Q: The target is a PRC-barrel domain protein from Methanohalophilus: MNGSAPKFLSASTIEKDKVEDLNGEDIGHIEELMIDLDFGTVAYAALSFKDKLFAVPWEALSLKEGEHRFVFHHDRSLLEESEGFDRDNWPLSNERKWLTDVYSKYGFAPYWEK

The starting binder is a nanobody: QVKLEESGGGLVQAGGSLRLSCAASGRTFSRYSMGWFRQTPGKERELVAAIIAIGDYTHYADSVKGRFTISRDNAKSTVYLQMNSLKPEDTAVYYCAALGYGGLGFYWGPGTQVTVSS

Modelled complex:
Amino acid sequence: MNGSAPKFLSASTIEKDKVEDLNGEDIGHIEELMIDLDFGTVAYAALSFKDKLFAVPWEALSLKEGEHRFVFHHDRSLLEESEGFDRDNWPLSNERKWLTDVYSKYGFAPYWEK
Amino acid sequence: QVKLEESGGGLVQAGGSLRLSCAASGRTFSRYSMGWFRQTPGKERELVAAIIAIGDYTHYADSVKGRFTISRDNAKSTVYLQMNSLKPEDTAVYYCAALGYGGLGFYWGPGTQVTVSS
């Protein structure tokens, strides 16, 4: 490795990784990573919170070095106020309009709009 | 990579106010969520306040709500913490953090001491 942190993470290793908030309290885990095939990047993580799934921009999660955990950048109230979705009813995976709204709700510029 | 440098710490009487600044250098400051954390000896760093990259979404630890205000100036690559109604319990080293995203961790400043005397 030419640096302090690896540049690659295994998707199967990331799935089921615990997610905590900025206070260090557990909120759930990563259920899935959704890849944007046009950009070759993670478009969003499906975060499992209180038995629902939530689309979370990759930009809203930070790796907690050395712990195989992620830190969610927002208060859990953002998830509590969101509808979420079930495992059997995923949003359309390649539709940029809804993902733009997700990014805007979290306060991040979309990666495809650079 | 982001380099962070805090300033504005010092000694202040209880009930007083202090403003911390955190200057960032490096590219793309506006893409990072920023935070202030604090640490007393023998304890882990705890969140004080955070502000999201391009929105004005903020959140605060319960112990500082109503007394502290986080803000950012993306043109100056600077994040601020206005601390009012200070209490001795606020005594700590305060760290500025840039919250990395995706597979990135946090980037930390060296910290600045805040001491609140009674």

How does it sit?

A: Numbering sequentially along each chain, its CDR2 loop covers target His73, His74, Gly107 and Phe108. Its CDR3 backbone hydrogen-bonds to target Trp58, Leu61, Ser62, Leu63 and His73, while several side chains gather around target Leu22. All structures here, and all verdicts on binding, are computed rather than measured.

Q: Is swapping the binder's glycine 103 to threonine an upgrade?

A: No, a large predicted downgrade. Gly103 only grazes target Leu9, Trp58 and Leu63, and the variant has no reliable pose. Those light contacts don't explain the loss.

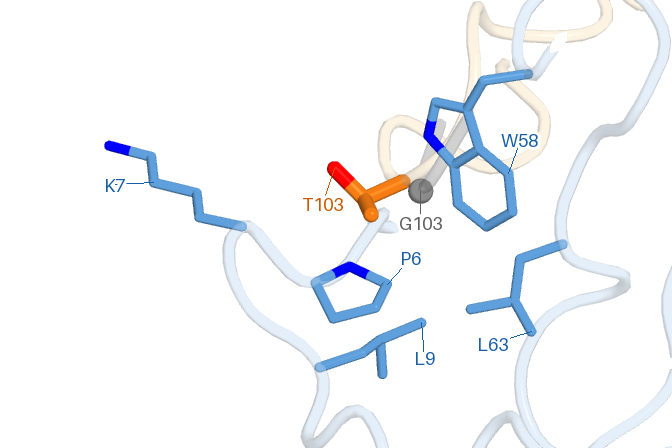
Glycine 103 to threonine, with the old residue gray, the new orange, and target residues including Trp58 and Leu63 blue. Only one of the repeated predictions is pictured each time, with dashes for its possible hydrogen bonds; only those that persist from model to model count as bonds in the text.

Q: Does isoleucine 52 to leucine hold the target more firmly than the template, our best design so far?

A: No, far less firmly, by prediction. Ile52 rests against target His73, His74, Gly107 and Phe108; with leucine, placement becomes uncertain. Both are hydrophobic, so shape may matter here.

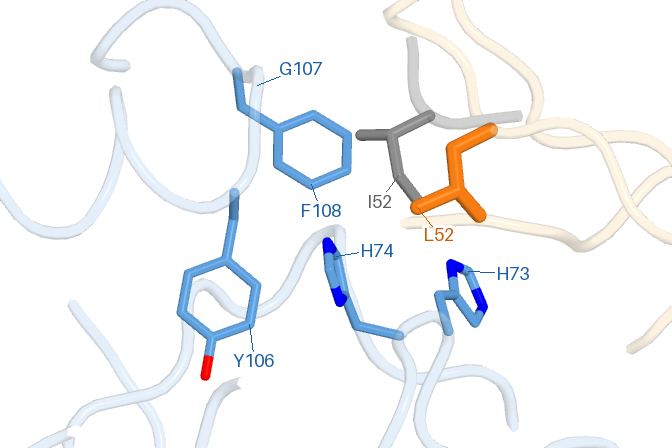
Isoleucine 52 to leucine, beside target His73, His74 and Phe108.

Q: Does leucine 99 to isoleucine undermine what the template does well?

A: Yes, it is predicted to undermine it badly. Leu99 lies against target Leu22 and His73, and the variant finds no dependable pose. Branching nearer the backbone may spoil that fit.

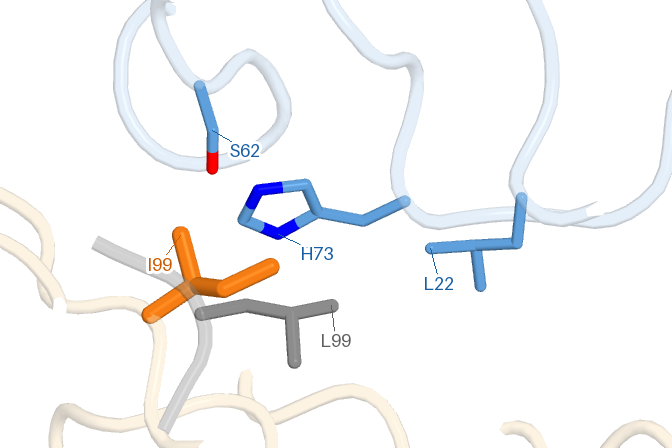
Leucine 99 to isoleucine, overlaid on the template's pose near target Leu22 and His73.

Q: Evaluate leucine 99 to lysine, glycine 105 to leucine and phenylalanine 106 to leucine together.

A: This variant probably underperforms the template by far, and cannot be placed reliably. Binder Leu99 and Phe106 both cover target Leu22, while Gly105 skims target Leu63. Adding charge and removing a ring may disrupt that hydrophobic patch, though no swap is isolated.

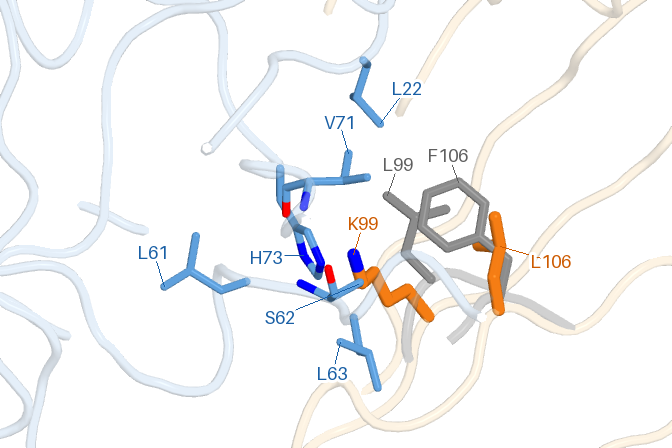
Leucine 99 to lysine and phenylalanine 106 to leucine, overlaid on the template's pose near target Leu22 and Val71.

Q: Is tyrosine 101 to leucine an upgrade?

A: No, a predicted downgrade. Tyr101 leans on target Glu59, and leucine leaves the pose unsettled. A purely hydrophobic side chain may suit that acidic neighbour poorly.

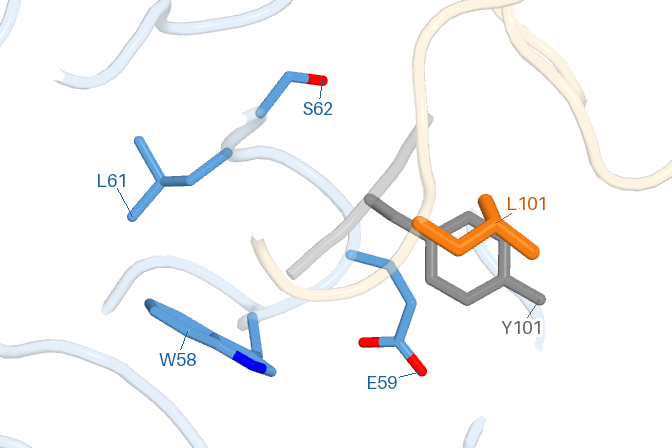
Tyrosine 101 to leucine, beside target Trp58 and Glu59.

Q: Do arginine 31 to glycine, tyrosine 101 to lysine and glycine 103 to asparagine give a firmer hold?

A: No, the modelled hold is about as firm, so the template stays. Binder Lys101 forms a salt bridge with target Glu59 and meets Trp58. Losing Arg31 removes a like charge near target Lys114, and binder Asn103 makes only glancing contact. These apparent benefits bring no net gain.

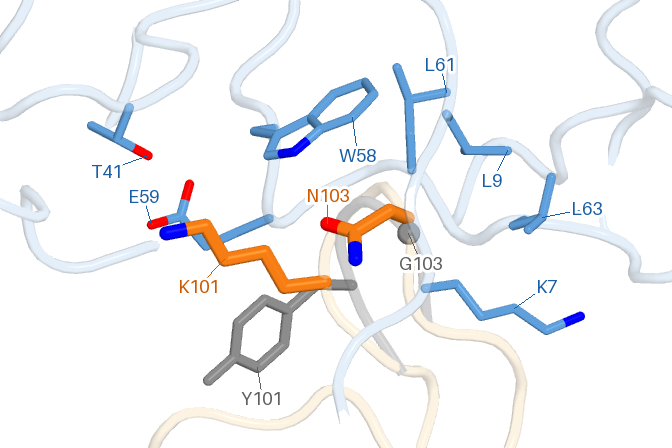
Tyrosine 101 to lysine and glycine 103 to asparagine, near target Trp58 and Glu59.

Q: Do serine 33 to aspartate and glycine 100 to tyrosine undermine the template?

A: Yes, severely, in the prediction. Ser33 and the Gly100 backbone both hydrogen-bond to target His73, and no trustworthy pose emerges after the swaps. Added charge or bulk could be responsible.

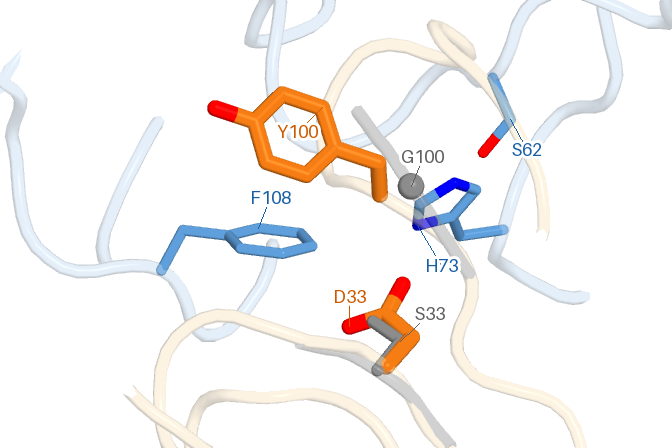
Serine 33 to aspartate and glycine 100 to tyrosine, overlaid on the template's pose near target Ser62 and His73.

Q: How does alanine 50 to valine compare?

A: It probably outperforms the template, and replaces it. Ala50 scarcely reaches target Leu22, whereas valine sits against it, plausibly filling a hydrophobic gap. Binder Gly102 also trades a backbone hydrogen bond with target Leu63 for another to Trp58.

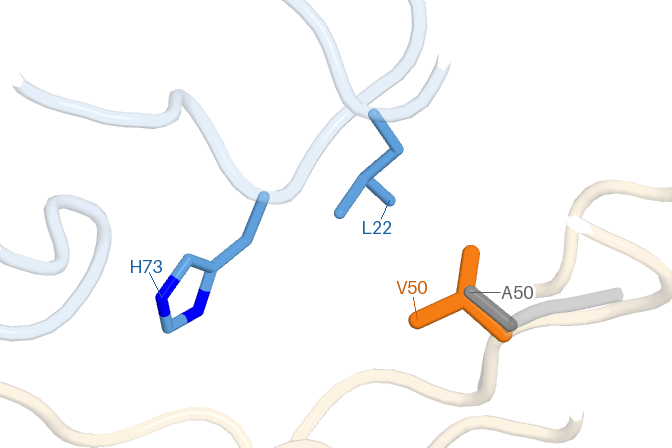
Alanine 50 to valine, beside target Leu22 and His73.

Q: Is leucine 99 to threonine with glycine 100 to leucine an upgrade?

A: No, a steep computed downgrade, with no convincing pose. Threonine offers target Leu22 less hydrophobic surface, and a side chain at binder position 100 may disturb the backbone bonds to target Ser62 and His73. Either could contribute.

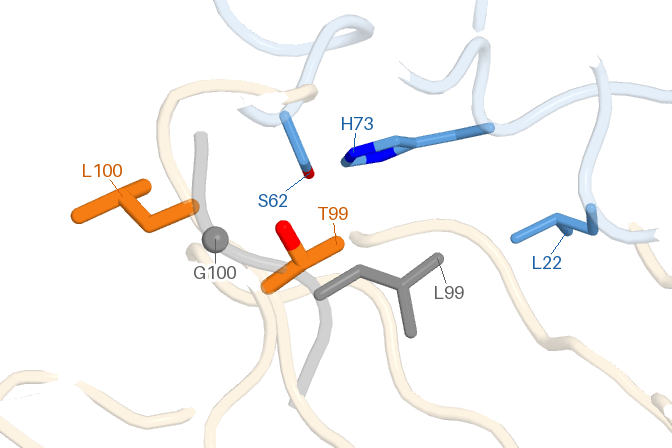
Leucine 99 to threonine and glycine 100 to leucine, overlaid on the template's pose near target Leu22, Ser62 and His73.

Q: Is the target held more firmly with isoleucine 52 to methionine and glycine 103 to threonine?

A: Yes, more firmly as modelled, and both swaps join the template. Flexible Met52 keeps isoleucine's partners, and Thr103 settles against target Trp58. Backbone bonds shift too: binder Ala53 gains one to target Gly107, while binder Gly100 loses its bond to target His73. Thr103 alone fared badly in the starting design, so its effect seems to depend on its surroundings.

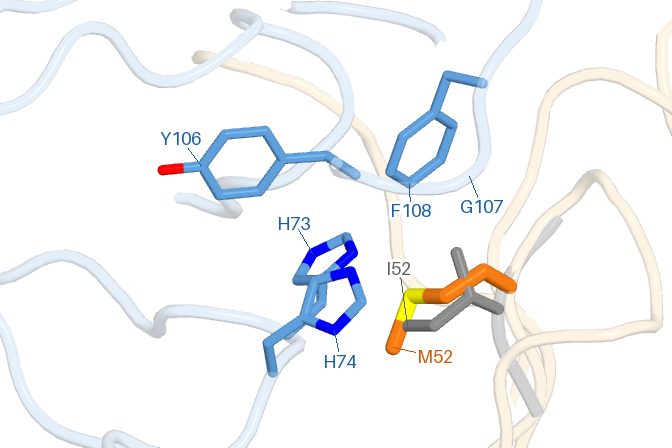
Isoleucine 52 to methionine, beside target His73, His74 and Phe108.

Q: Do arginine 31 to histidine, isoleucine 54 to valine and tyrosine 101 to glycine undermine this template?

A: Yes, predicted binding falls sharply and the pose becomes doubtful. In this template, Arg31 forms a salt bridge with target Glu59, which binder Tyr101 also touches, and Ile54 covers target Gly107 and Phe108. Shrinking all three may sacrifice too much contact.

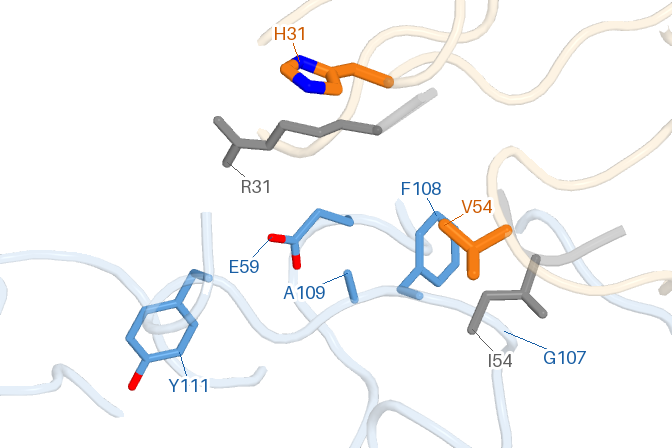
Isoleucine 54 to valine and arginine 31 to histidine, near target Glu59 and Phe108.

Q: Evaluate valine 50 to threonine, alanine 53 to valine and histidine 59 to isoleucine.

A: The variant probably falls far below the template, and lacks a credible pose. It may suffer from polarity beside target Leu22, crowding at target Phe108, or losing histidine's hydrogen bond to target His74.

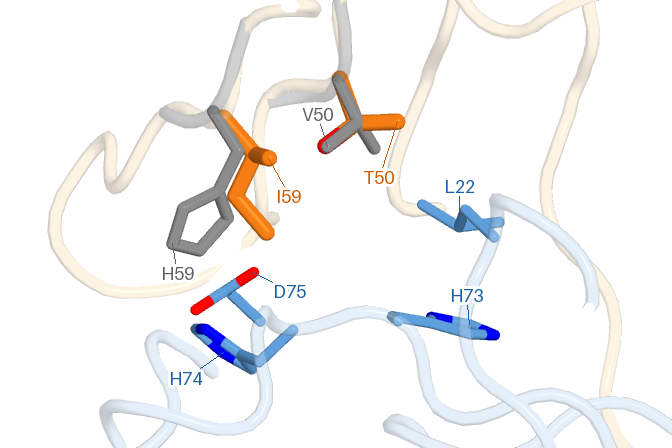
Histidine 59 to isoleucine and valine 50 to threonine, overlaid on the template's pose near target Leu22 and His74.

Q: Are alanine 53 to proline, aspartate 56 to glycine and tyrosine 57 to methionine an upgrade?

A: Yes, a predicted upgrade, and the new template. Pro53 stays against target Phe108 but loses the backbone bond to Gly107. Met57 keeps target His74 and exchanges Ser104, Lys105 and Gly107 for Tyr106. Binder position 56 has no lasting contact either way. Elsewhere, Gly100 regains its bond to target His73, and Thr103 eases off target Trp58. Proline and glycine might favor a useful loop shape, but no single swap can be credited.

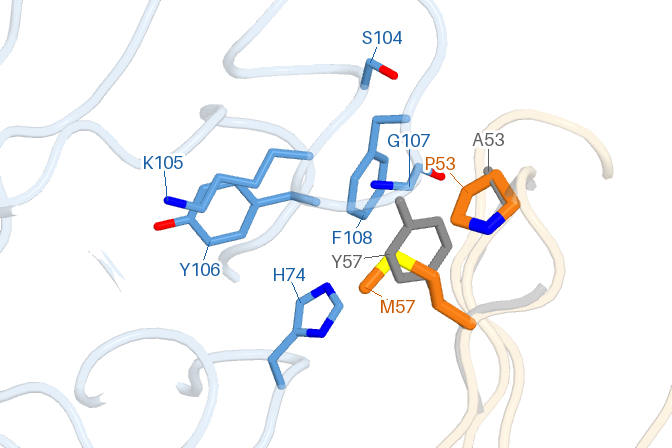
Tyrosine 57 to methionine and alanine 53 to proline, near target His74, Tyr106 and Phe108.

Q: Does serine 33 to glutamine make the hold firmer?

A: No, it is expected to be much weaker. Ser33 nestles against target His73 and hydrogen-bonds to it. Glutamine yields no clear pose, perhaps because it is too long.

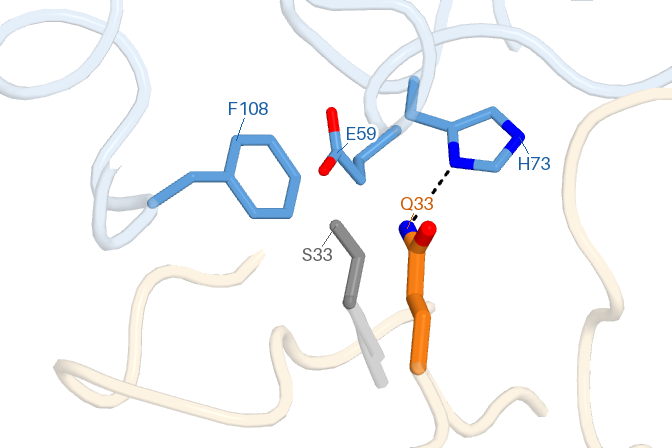
Serine 33 to glutamine, beside target His73 and Phe108.

Q: Do arginine 31 to valine and histidine 59 to tyrosine undermine the template?

A: Yes, they lower predicted binding. Binder Tyr59 preserves the contacts with target His74 and Asp75, but Val31 cannot form the salt bridge to target Glu59, and CDR3 loses backbone bonds to target His73 and Trp58. The missing charge is a plausible, unproven cause.

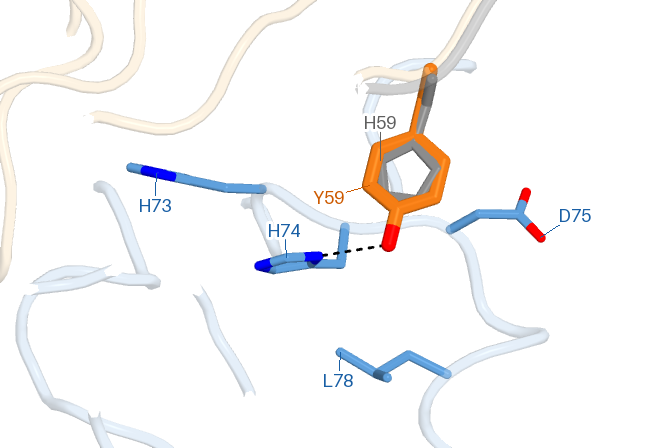
Histidine 59 to tyrosine, beside target His74 and Asp75.

Q: How does proline 53 to leucine compare?

A: It probably underperforms by a wide margin. Pro53 fits against target Phe108, whereas the variant has no assured placement. Alanine also served here, suggesting that the site prefers something compact.

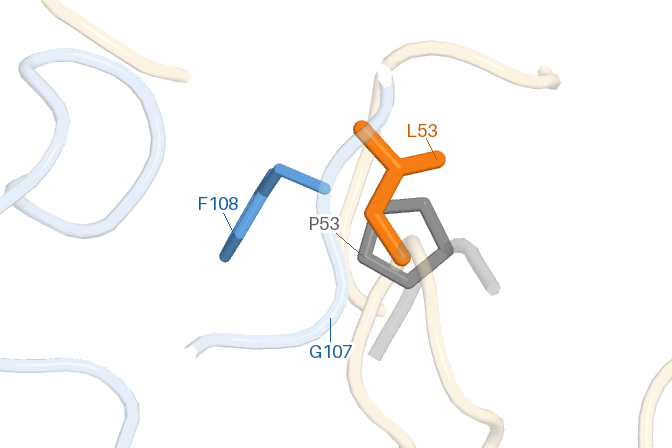
Proline 53 to leucine, overlaid on the template's pose near target Gly107 and Phe108.

Q: Is leucine 99 to isoleucine an upgrade on this template?

A: No, a computed downgrade. Ile99 still meets target Leu22 and His73, but binder His59 lets go of target His74, and binder Leu104 loses its backbone bond to target Leu63. A new bond from binder Leu47 to target Asn23 apparently fails to compensate.

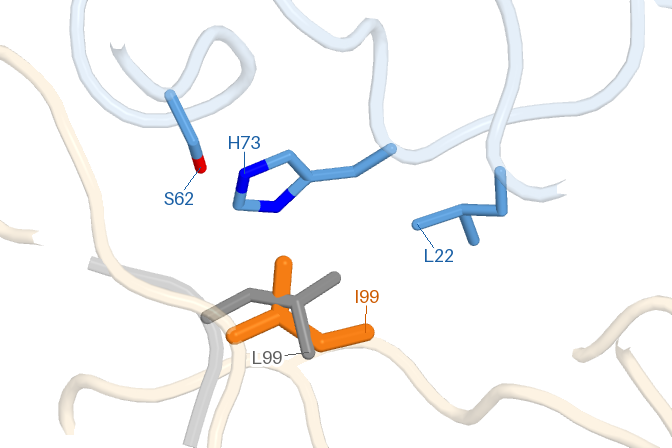
Leucine 99 to isoleucine, beside target Leu22, Ser62 and His73.

Q: Which design comes out best?

A: The one carrying Val50, Met52, Pro53, Gly56, Met57 and Thr103, with a confidently modelled interface and far better predicted binding than the start: QVKLEESGGGLVQAGGSLRLSCAASGRTFSRYSMGWFRQTPGKERELVAVIMPIGGMTHYADSVKGRFTISRDNAKSTVYLQMNSLKPEDTAVYYCAALGYGTLGFYWGPGTQVTVSS

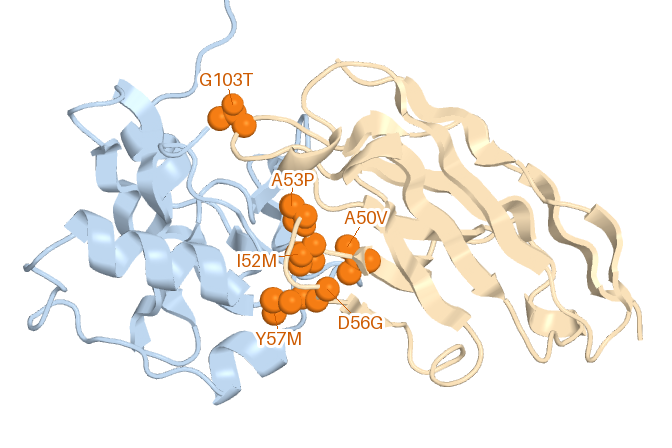
The final complex, with the target pale blue, the binder pale orange and side chains that differ from the start as orange spheres.

Q: What does this target want from a binder?

A: The predictions favor hydrophobic cover for target Leu22 from binder Leu47, Val50, Leu99 and Phe106. They favor Met52, a compact Pro53, Ile54 and Met57 across the target surface around His74 and Phe108. Polar contacts complete the fit: a small Ser33 for target His73, His59 for target His74, and a positive Arg31 for target Glu59. Binder Gly100, Gly102 and Leu104 supply backbone hydrogen bonds along the target's Leu61 to Leu63 strand.

They disfavor longer side chains at binder positions 33 and 53, leucine at 52 or 101, and the combinations that add bulk at 100. Leu99 is best left alone, since even isoleucine lowers predicted binding.